Biochemist: The target is an ArnR1-like winged helix-turn-helix domain-containing protein from Nitrososphaerota, or possibly one domain of it.

Its sequence: MEKKVSVDIKEIDAVSWQVVERILLIFYEQGSLKKSQIAMKSGLKYTTCMRYLKWLNEKMDFIAFELSSDNRQIQSIQLTSQGISFCKNKIFEKYNVDVKKNNGQLFA

The starting minibinder, 89 residues long: SEKIKKLVRRARRRNLSFLISAIKAQPEPSEKEKRIEEIAKEGLKKELDLEEVLKEVEKYIDPSMKTIISLIEAIKNNLKELKEIIKNN

Predicted starting complex, target first:
């Protein structure tokens, strides 16, 4: 049984780009969300989701935290302009790939 | 083995595609950042070894590129994990 120790982003057992894209696309579709909402919608363990959110905020600048008035809590989370741009590019890229894949497969 | 070849192709595709997409998301990339994007695109198109692509990319990195530096670190960790998988199979 593997045991995960508290780890910074570079030690998160390798970054899964599919997980990153899933998180970002959830924000793109839903807008602003609370921590519990994004963890639930992403299907990740809460602690795993929080590590990805921290990395996306601190290292990638793809999400922004709106803090409570006392600056003690994250009130909500949303995409930055860079995060929005990334999602738009990925949606366009996926649409073109899906069209080619469907045509090549000739749905059985 | 075909399983290892598939893992290597997938790792190259996913890591380099994300790097390219992250640079494209920037509103005004610098000349060095544009060069990094071109190197990654060439590596993807020509199916170059991911480690060799990263070595070339690092020639253009400067300390102000915090996002790209963090991304390269993450990709290096992914490559390290891939090498462990290959070694154990």
């Amino acid at each position: 049984m593997e045991k995960k120790v508290s780890v910074d982003i570079k030690e998160i057992d390798a970054v899964s780009w599919q997980v990153v894209e899933r998180i970002l696309l959830i924000f793109y579709e839903q807008g602003s969300l609370k921590k519990s909402q994004i963890a639930m919608k992403s299907g990740l363990k809460y602690t795993t989701c929080m590590r990805y959110l921290k990395w996306l905020n601190e290292k990638m600048d793809f999400i922004a935290f709106e803090l409570s008035s006392d600056n003690r809590q994250i009130q909500s989370i949303q995409l930055t302009s860079q995060g929005i741009s990334f999602c738009k590019n990925k949606i366009f890229e996926k649409y073109n790939v899906d069209v080619k894949k469907n045509n090549g497969q000739l749905f059985a | 083995s075909e399983k290892i070849k598939k893992l290597v192709r997938r790792a190259r595709r996913r890591n380099l595609s994300f790097l390219i997409s992250a640079i494209k998301a920037q509103p005004e990339p610098s000349e060095k950042e544009k060069r990094i994007e071109e190197i990654a695109k060439e590596g993807l198109k020509k199916e170059l070894d991911l480690e060799e692509v990263l070595k070339e990319v690092e020639k253009y990195i400067d300390p102000s590129m915090k996002t790209i530096i963090s991304l390269i670190e993450a990709i290096k960790n992914n490559l390290k994990e891939l090498k462990e998988i290959i070694k154990n199979n």

Where is the site?

Structural biologist: It is a mostly helical surface that includes the target's Trp17, Met60 and Phe86, with loop residues such as Val15 alongside. The binder faces it with helices 1 and 4. All structures and binding changes here are computed predictions, not observations.

Biochemist: The binder's Asn78, in helix 4, rests on target Ala14 and hydrogen-bonds to the Val15 backbone. Suppose p.Asn78Asp is introduced. What happens to binding?

Structural biologist: It is predicted to weaken greatly, and no reliable pose emerges. Aspartate adds a charge and lacks the amide's hydrogen-bond donor, which that backbone may need.

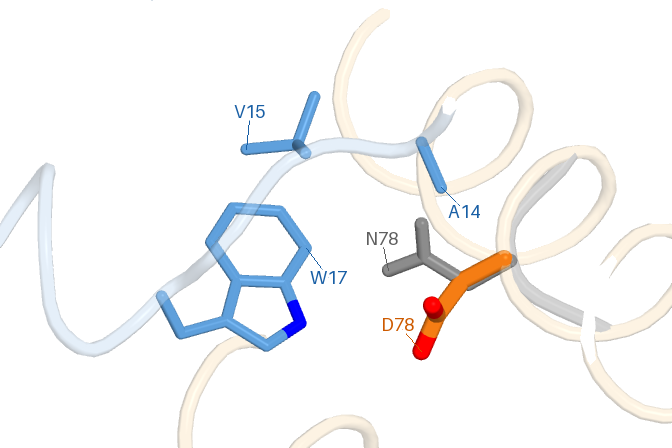
The p.Asn78Asp variant on the earlier pose, old side chain gray and new orange, with target Ala14, Val15 and Trp17 in blue. In every panel, a dashed line is a polar contact in that particular model; the text follows the consensus of the predictions, so the two can differ.

Biochemist: Binder Ser21, in helix 1, touches target Phe86 and hydrogen-bonds to Lys90. True or false: p.Ser21Phe is predicted to bind less tightly than the running best.

Structural biologist: True, far less tightly. The binder cannot be placed with confidence. The ring removes the hydroxyl and probably needs more room than this spot offers.

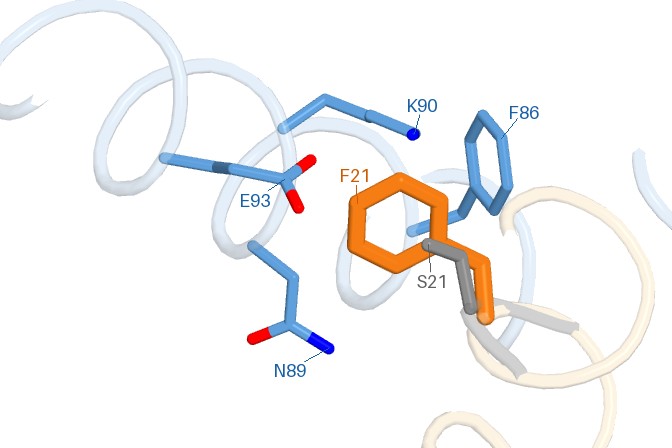
The p.Ser21Phe variant on the earlier pose, near target Phe86, Lys90 and Glu93.

Biochemist: I'm deciding whether to order p.Asn15Glu. This helix 1 asparagine hydrogen-bonds to target Trp17. Is the variant better or worse?

Structural biologist: Worse; predicted binding drops. Glutamate still hydrogen-bonds to Trp17 and also lies against it, so the contacts don't explain the loss.

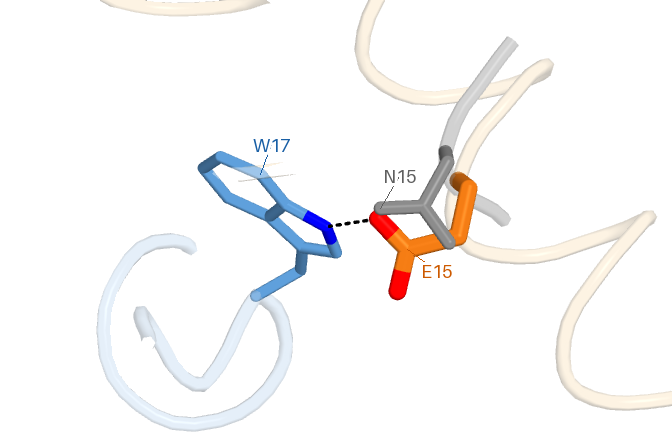
The p.Asn15Glu edit beside target Trp17.

Biochemist: In helix 4, Leu71 sits against target Trp17 and Met60, and Glu81 against target Ala14. What would p.Leu71Ala + p.Glu81Lys do?

Structural biologist: Binding is predicted to improve, and this becomes the running best. Ala71 keeps only Met60, while Lys81 meets target Asp13. Binder Asn15 now leans on Trp17, binder Ser17 hydrogen-bonds to target Lys90, and binder Phe18 trades target Val20 for Trp55. Alanine may let the helices settle, and lysine may suit the acidic Asp13, but neither edit can be credited alone.

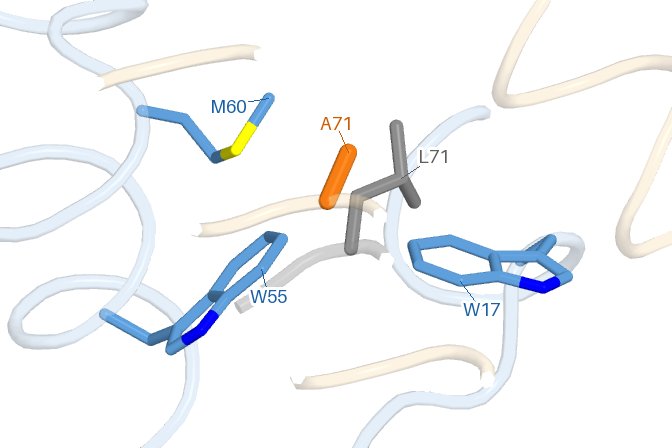
The p.Leu71Ala edit with target Trp17, Trp55 and Met60.

Biochemist: Ala25, in helix 1, lies against target Phe86. True or false: p.Ala25Pro lowers predicted affinity relative to the new running best.

Structural biologist: True, by a large margin. Proline only grazes target Asn89, the pose shifts, and binder Ser17 and Ser21 lose their hydrogen bonds to target Lys90. Lacking a backbone NH, proline probably distorts the helix.

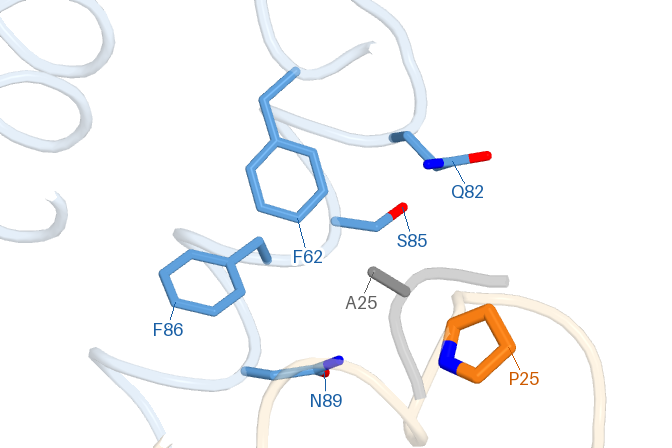
The p.Ala25Pro edit near target Ser85, Phe86 and Asn89.

Biochemist: Arg14, in helix 1, lies along target Gln18 and hydrogen-bonds to it. If I order p.Arg14Glu, should I expect better or worse binding?

Structural biologist: Neither; the prediction is about the same. Glutamate just brushes target Trp17 and Gln18, so the arginine's bond seems dispensable. The running best stays as it is.

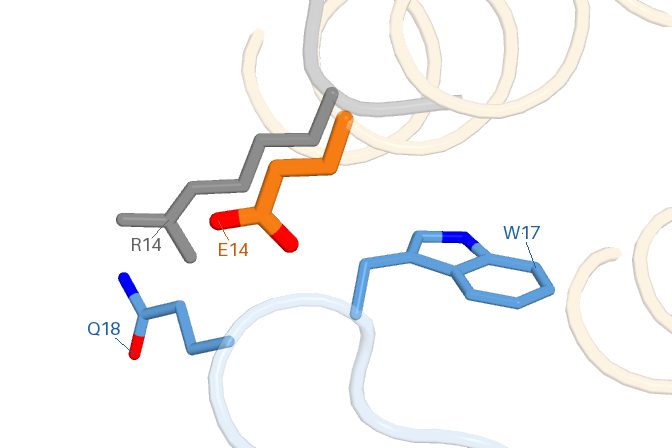
The p.Arg14Glu edit beside target Trp17 and Gln18.

Biochemist: Lys24, also in helix 1, hardly reaches target Asn89. Suppose we introduce p.Lys24Leu. What happens?

Structural biologist: Little change in binding is expected. Leu24 hydrogen-bonds to Asn89 through its backbone, and the side chain probably contributes little.

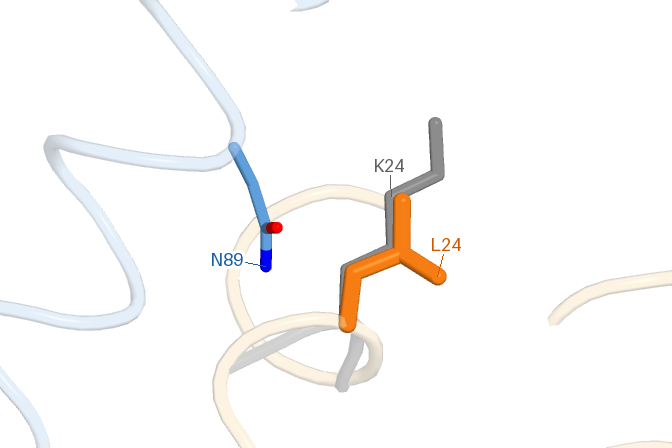
The p.Lys24Leu edit beside target Asn89.

Biochemist: Back to binder Arg14 and its bond with target Gln18. True or false: p.Arg14Gln weakens predicted binding.

Structural biologist: False; it comes out roughly equal. Glutamine makes only glancing contact with target Trp17 and Gln18, again suggesting that the positive charge is unnecessary.

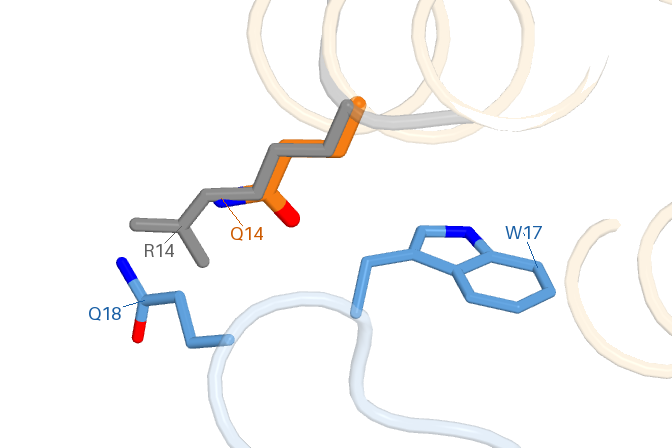
The p.Arg14Gln edit with target Trp17 and Gln18.

Biochemist: I'm considering p.Ala22Val + p.Asn78Ala. Ala22, in helix 1, skims target Met60 and Phe86, while binder Asn78 bonds to the target's Val15 backbone. Better or worse?

Structural biologist: Much worse; computed binding falls sharply. Val22 settles against Met60, but Ala78 has no lasting contact, and binder Arg14 lets go of target Gln18. The lost backbone bond is a plausible cause, given p.Asn78Asp, though this variant doesn't separate the edits.

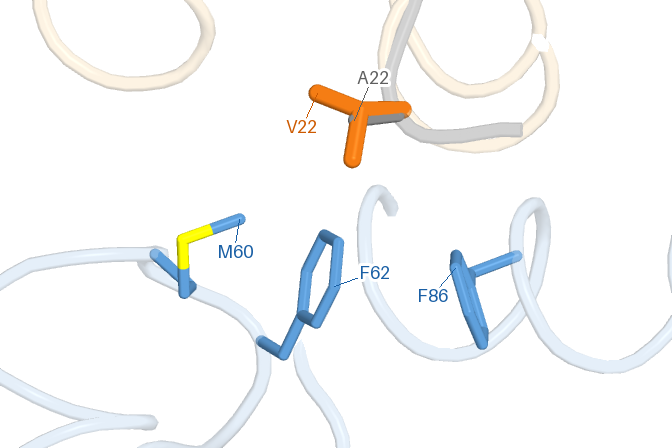
The p.Ala22Val edit with target Met60, Phe62 and Phe86.

Biochemist: Ser70, in helix 4, touches target Lys59 and hydrogen-bonds to its backbone. What would happen with p.Ser70Gly?

Structural biologist: Predicted binding hardly changes. Glycine only grazes target Trp55, Lys59 and Met60, and some helix 1 contacts disappear. However, binder Thr67 gains hydrogen bonds to target Gln82 and the Met60 backbone, and binder Glu73 forms a salt bridge with Lys59, which may compensate.

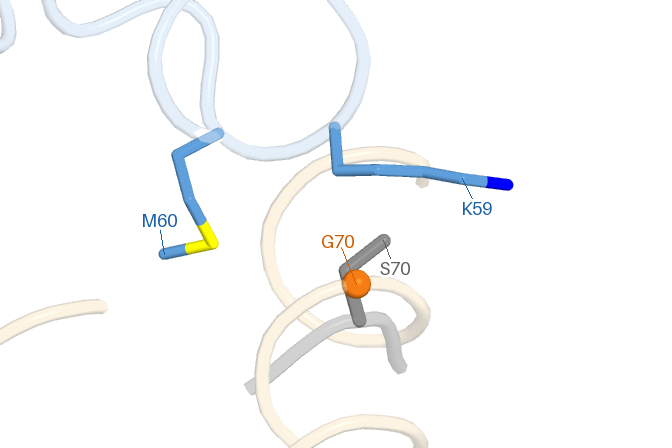
The p.Ser70Gly edit beside target Lys59 and Met60.

Biochemist: Phe18, in helix 1, nestles among target Trp17, Trp55, Met60, Phe62 and Phe86, and binder Ala71 touches Met60. True or false: p.Phe18Leu + p.Ala71Lys is expected to bind less tightly.

Structural biologist: True, much less, and no dependable pose appears. Leucine may underfill the aromatic pocket, and lysine may force a long, charged chain against a nonpolar surface. Either or both could be responsible.

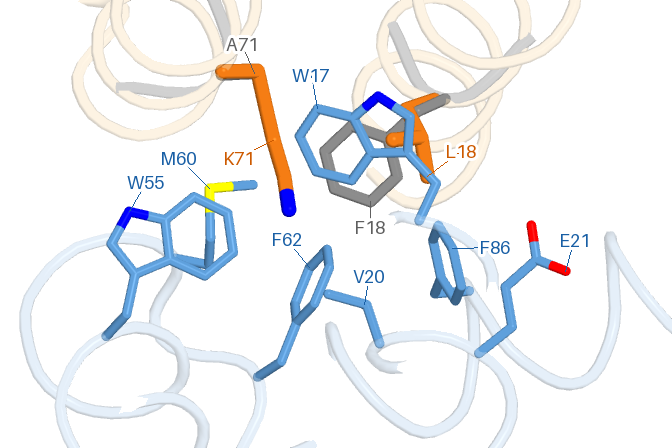
The p.Phe18Leu + p.Ala71Lys variant on the earlier pose, with target Trp17, Trp55, Met60, Phe62 and Phe86.

Biochemist: Another candidate to order is p.Arg14Met, replacing the arginine that bonds to target Gln18. Better or worse than the running best?

Structural biologist: Far worse, by prediction. Methionine lies against target Trp17 instead. Losing the Gln18 bond can't be the whole reason, since glutamate and glutamine lose it too. Perhaps this position prefers a polar side chain.

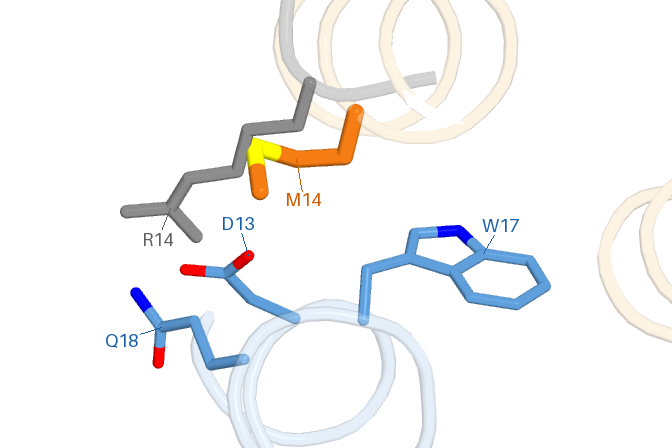
The p.Arg14Met edit near target Asp13, Trp17 and Gln18.

Biochemist: Suppose p.Ser70Leu replaces the serine bonded to the target's Lys59 backbone. What follows?

Structural biologist: Modelled binding weakens greatly, with no trustworthy pose. Since glycine is tolerated, leucine's bulk is a likelier cause than the missing hydroxyl.

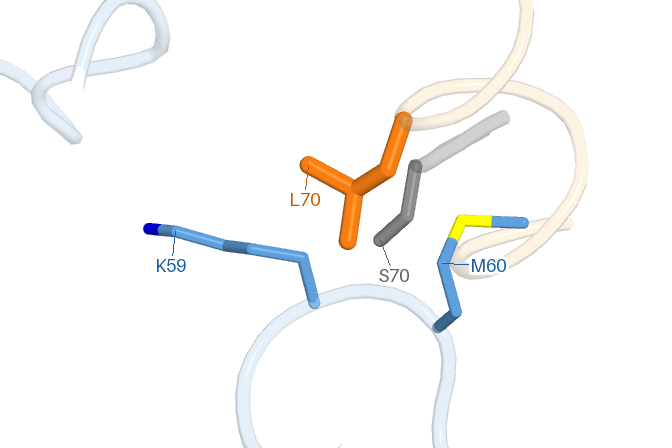
The p.Ser70Leu edit with target Lys59 and Met60.

Biochemist: Binder Ala22 still just skims target Met60 and Phe86. True or false: p.Ala22Leu reduces predicted affinity.

Structural biologist: False; it is predicted to bind more tightly and becomes the running best. Leucine reaches target Met60 and Phe62, probably filling hydrophobic space that alanine leaves empty. Binder Ala25 gains contacts with target Ser85 and Asn89, and binder Thr67 hydrogen-bonds to target Gln82. Some contacts go, including binder Ser17's bond to target Lys90.

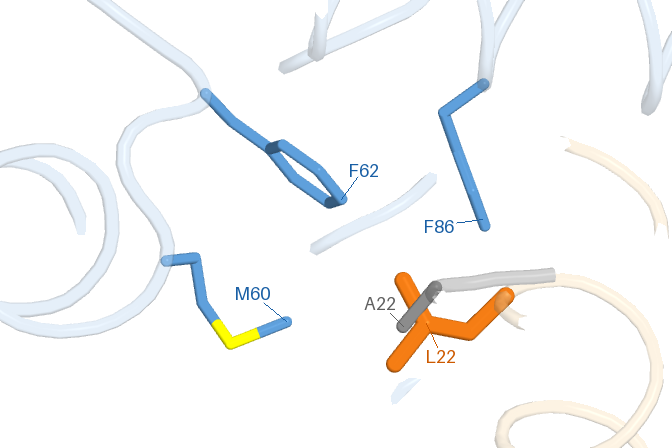
The p.Ala22Leu edit with target Met60, Phe62 and Phe86.

Biochemist: I'm weighing p.Asn15Phe, at the asparagine that hydrogen-bonds to target Trp17. Better or worse than this running best?

Structural biologist: Worse; expected binding drops steeply. The ring rests on Trp17 without a hydrogen bond, and binder Thr67 loses its bond to target Gln82. New contacts from binder Leu7 and Leu82 to target Ile12 don't make up for it. A small, neutral, polar partner seems to suit Trp17 here.

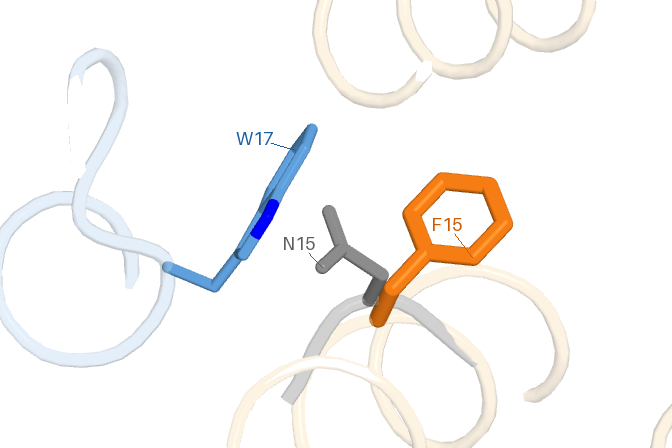
The p.Asn15Phe edit beside target Trp17, with the old binder laid onto the new pose.

Biochemist: In the running best, Arg14 now only brushes target Trp17 and Gln18. What would p.Arg14Glu do in this setting?

Structural biologist: Very little, according to the prediction. Glutamate touches the same residues just as lightly, so reversing the charge seems unimportant at this edge.

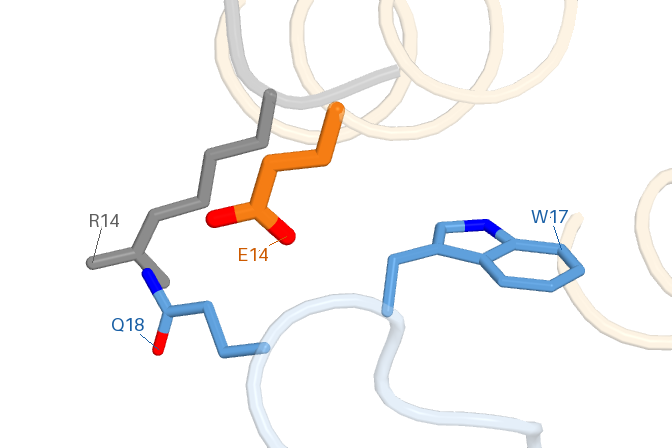
The p.Arg14Glu edit near target Trp17 and Gln18.

Biochemist: Binder Lys24 lightly contacts target Asn89 and Glu93. True or false: p.Lys24Gln loosens modelled binding.

Structural biologist: False; the two are predicted to be about equal. Glutamine keeps the same faint contacts, which, like the leucine result, suggests a peripheral position.

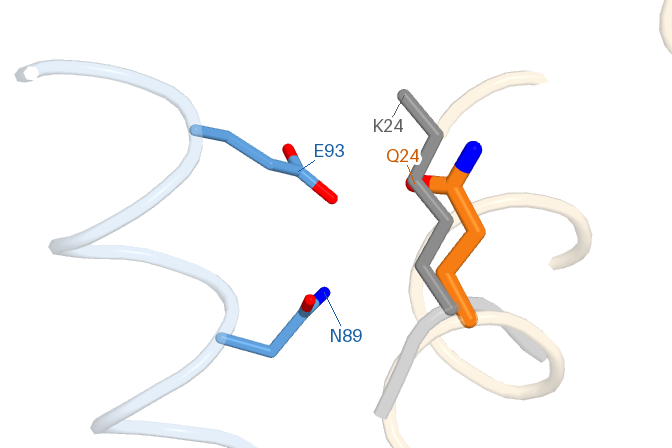
The p.Lys24Gln edit beside target Asn89 and Glu93.

Biochemist: Binder Ser21 now touches target Phe86 and hydrogen-bonds to Lys90 and Glu93. Would ordering p.Ser21Tyr get me better or worse binding?

Structural biologist: Worse; computed binding drops. Tyrosine lies against Phe86 and Glu93, but serine's hydrogen bonds are gone, as is binder Thr67's to target Gln82. As with phenylalanine, a large ring seems a poor substitute for a compact polar group.

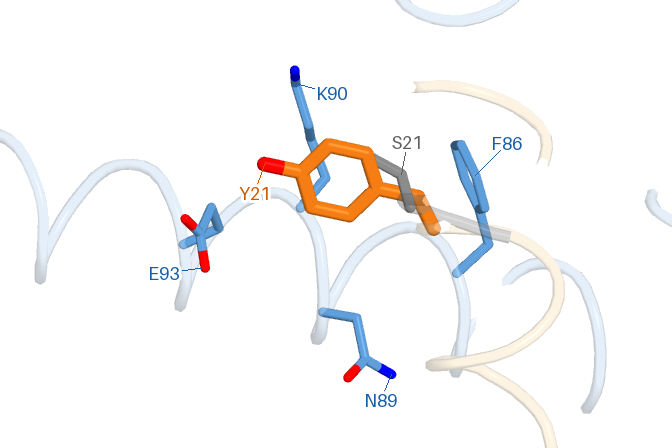
The p.Ser21Tyr edit with target Phe86, Lys90 and Glu93.

Biochemist: Binder Asn15 bonds to target Trp17, and binder Phe18 sits among target Trp17, Val20, Met60 and Phe86. Suppose we introduce p.Asn15Tyr + p.Phe18Glu. What happens?

Structural biologist: Binding is predicted to weaken severely, and the pose becomes uncertain. Burying glutamate in a hydrophobic pocket is probably costly, and tyrosine may share phenylalanine's problem at position 15, but their effects can't be separated.

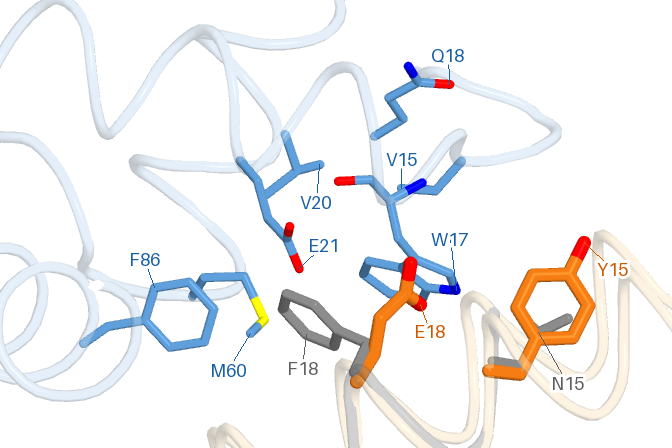
The p.Asn15Tyr + p.Phe18Glu variant on the earlier pose, with target Trp17, Val20, Met60 and Phe86.

Biochemist: Which design is best overall?

Structural biologist: The one carrying p.Ala22Leu + p.Leu71Ala + p.Glu81Lys. It is predicted to bind far better than the start, and its interface is modelled with confidence.

Its sequence: SEKIKKLVRRARRRNLSFLISLIKAQPEPSEKEKRIEEIAKEGLKKELDLEEVLKEVEKYIDPSMKTIISAIEAIKNNLKKLKEIIKNN

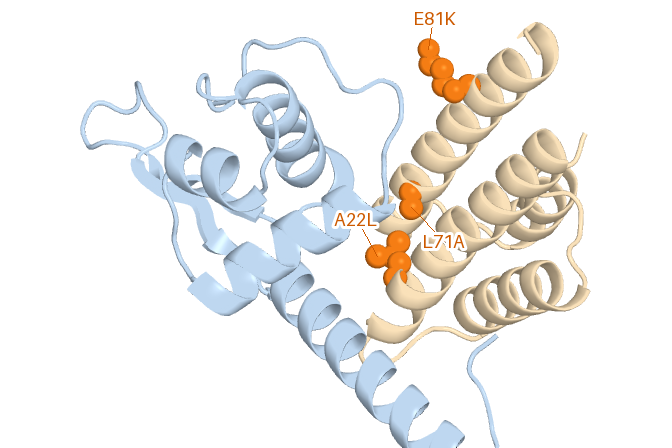
The final complex, target pale blue and binder pale orange, with side chains that differ from the start as orange spheres.

Biochemist: So what does this target want from a binder?

Structural biologist: The predictions favor a hydrophobic center on helix 1, with Phe18 against target Trp17, Val20, Met60 and Phe86, and Leu22 reaching target Met60 and Phe62. On helix 4, Ala74 and Ile75 cover target Trp17 and Thr67 meets target Met60 and Gln82, though no variant tests these positions. Binder Ala71 and Lys81 are favored as a pair.

Around that center, they favor compact, neutral hydrogen-bonding residues on the binder: Asn15 for target Trp17, Ser21 for target Lys90 and Glu93, and Asn78 for the target's Val15 backbone. Binder position 70 does best small, as serine or glycine. Position 14 accepts arginine, glutamate or glutamine, and position 24 accepts lysine, leucine or glutamine.

They argue against aromatic rings at binder positions 15 and 21, acids at 15 and 78, methionine at 14, proline at 25 and bulk at 70. Replacing Phe18 also looks risky, although that evidence comes only from paired edits.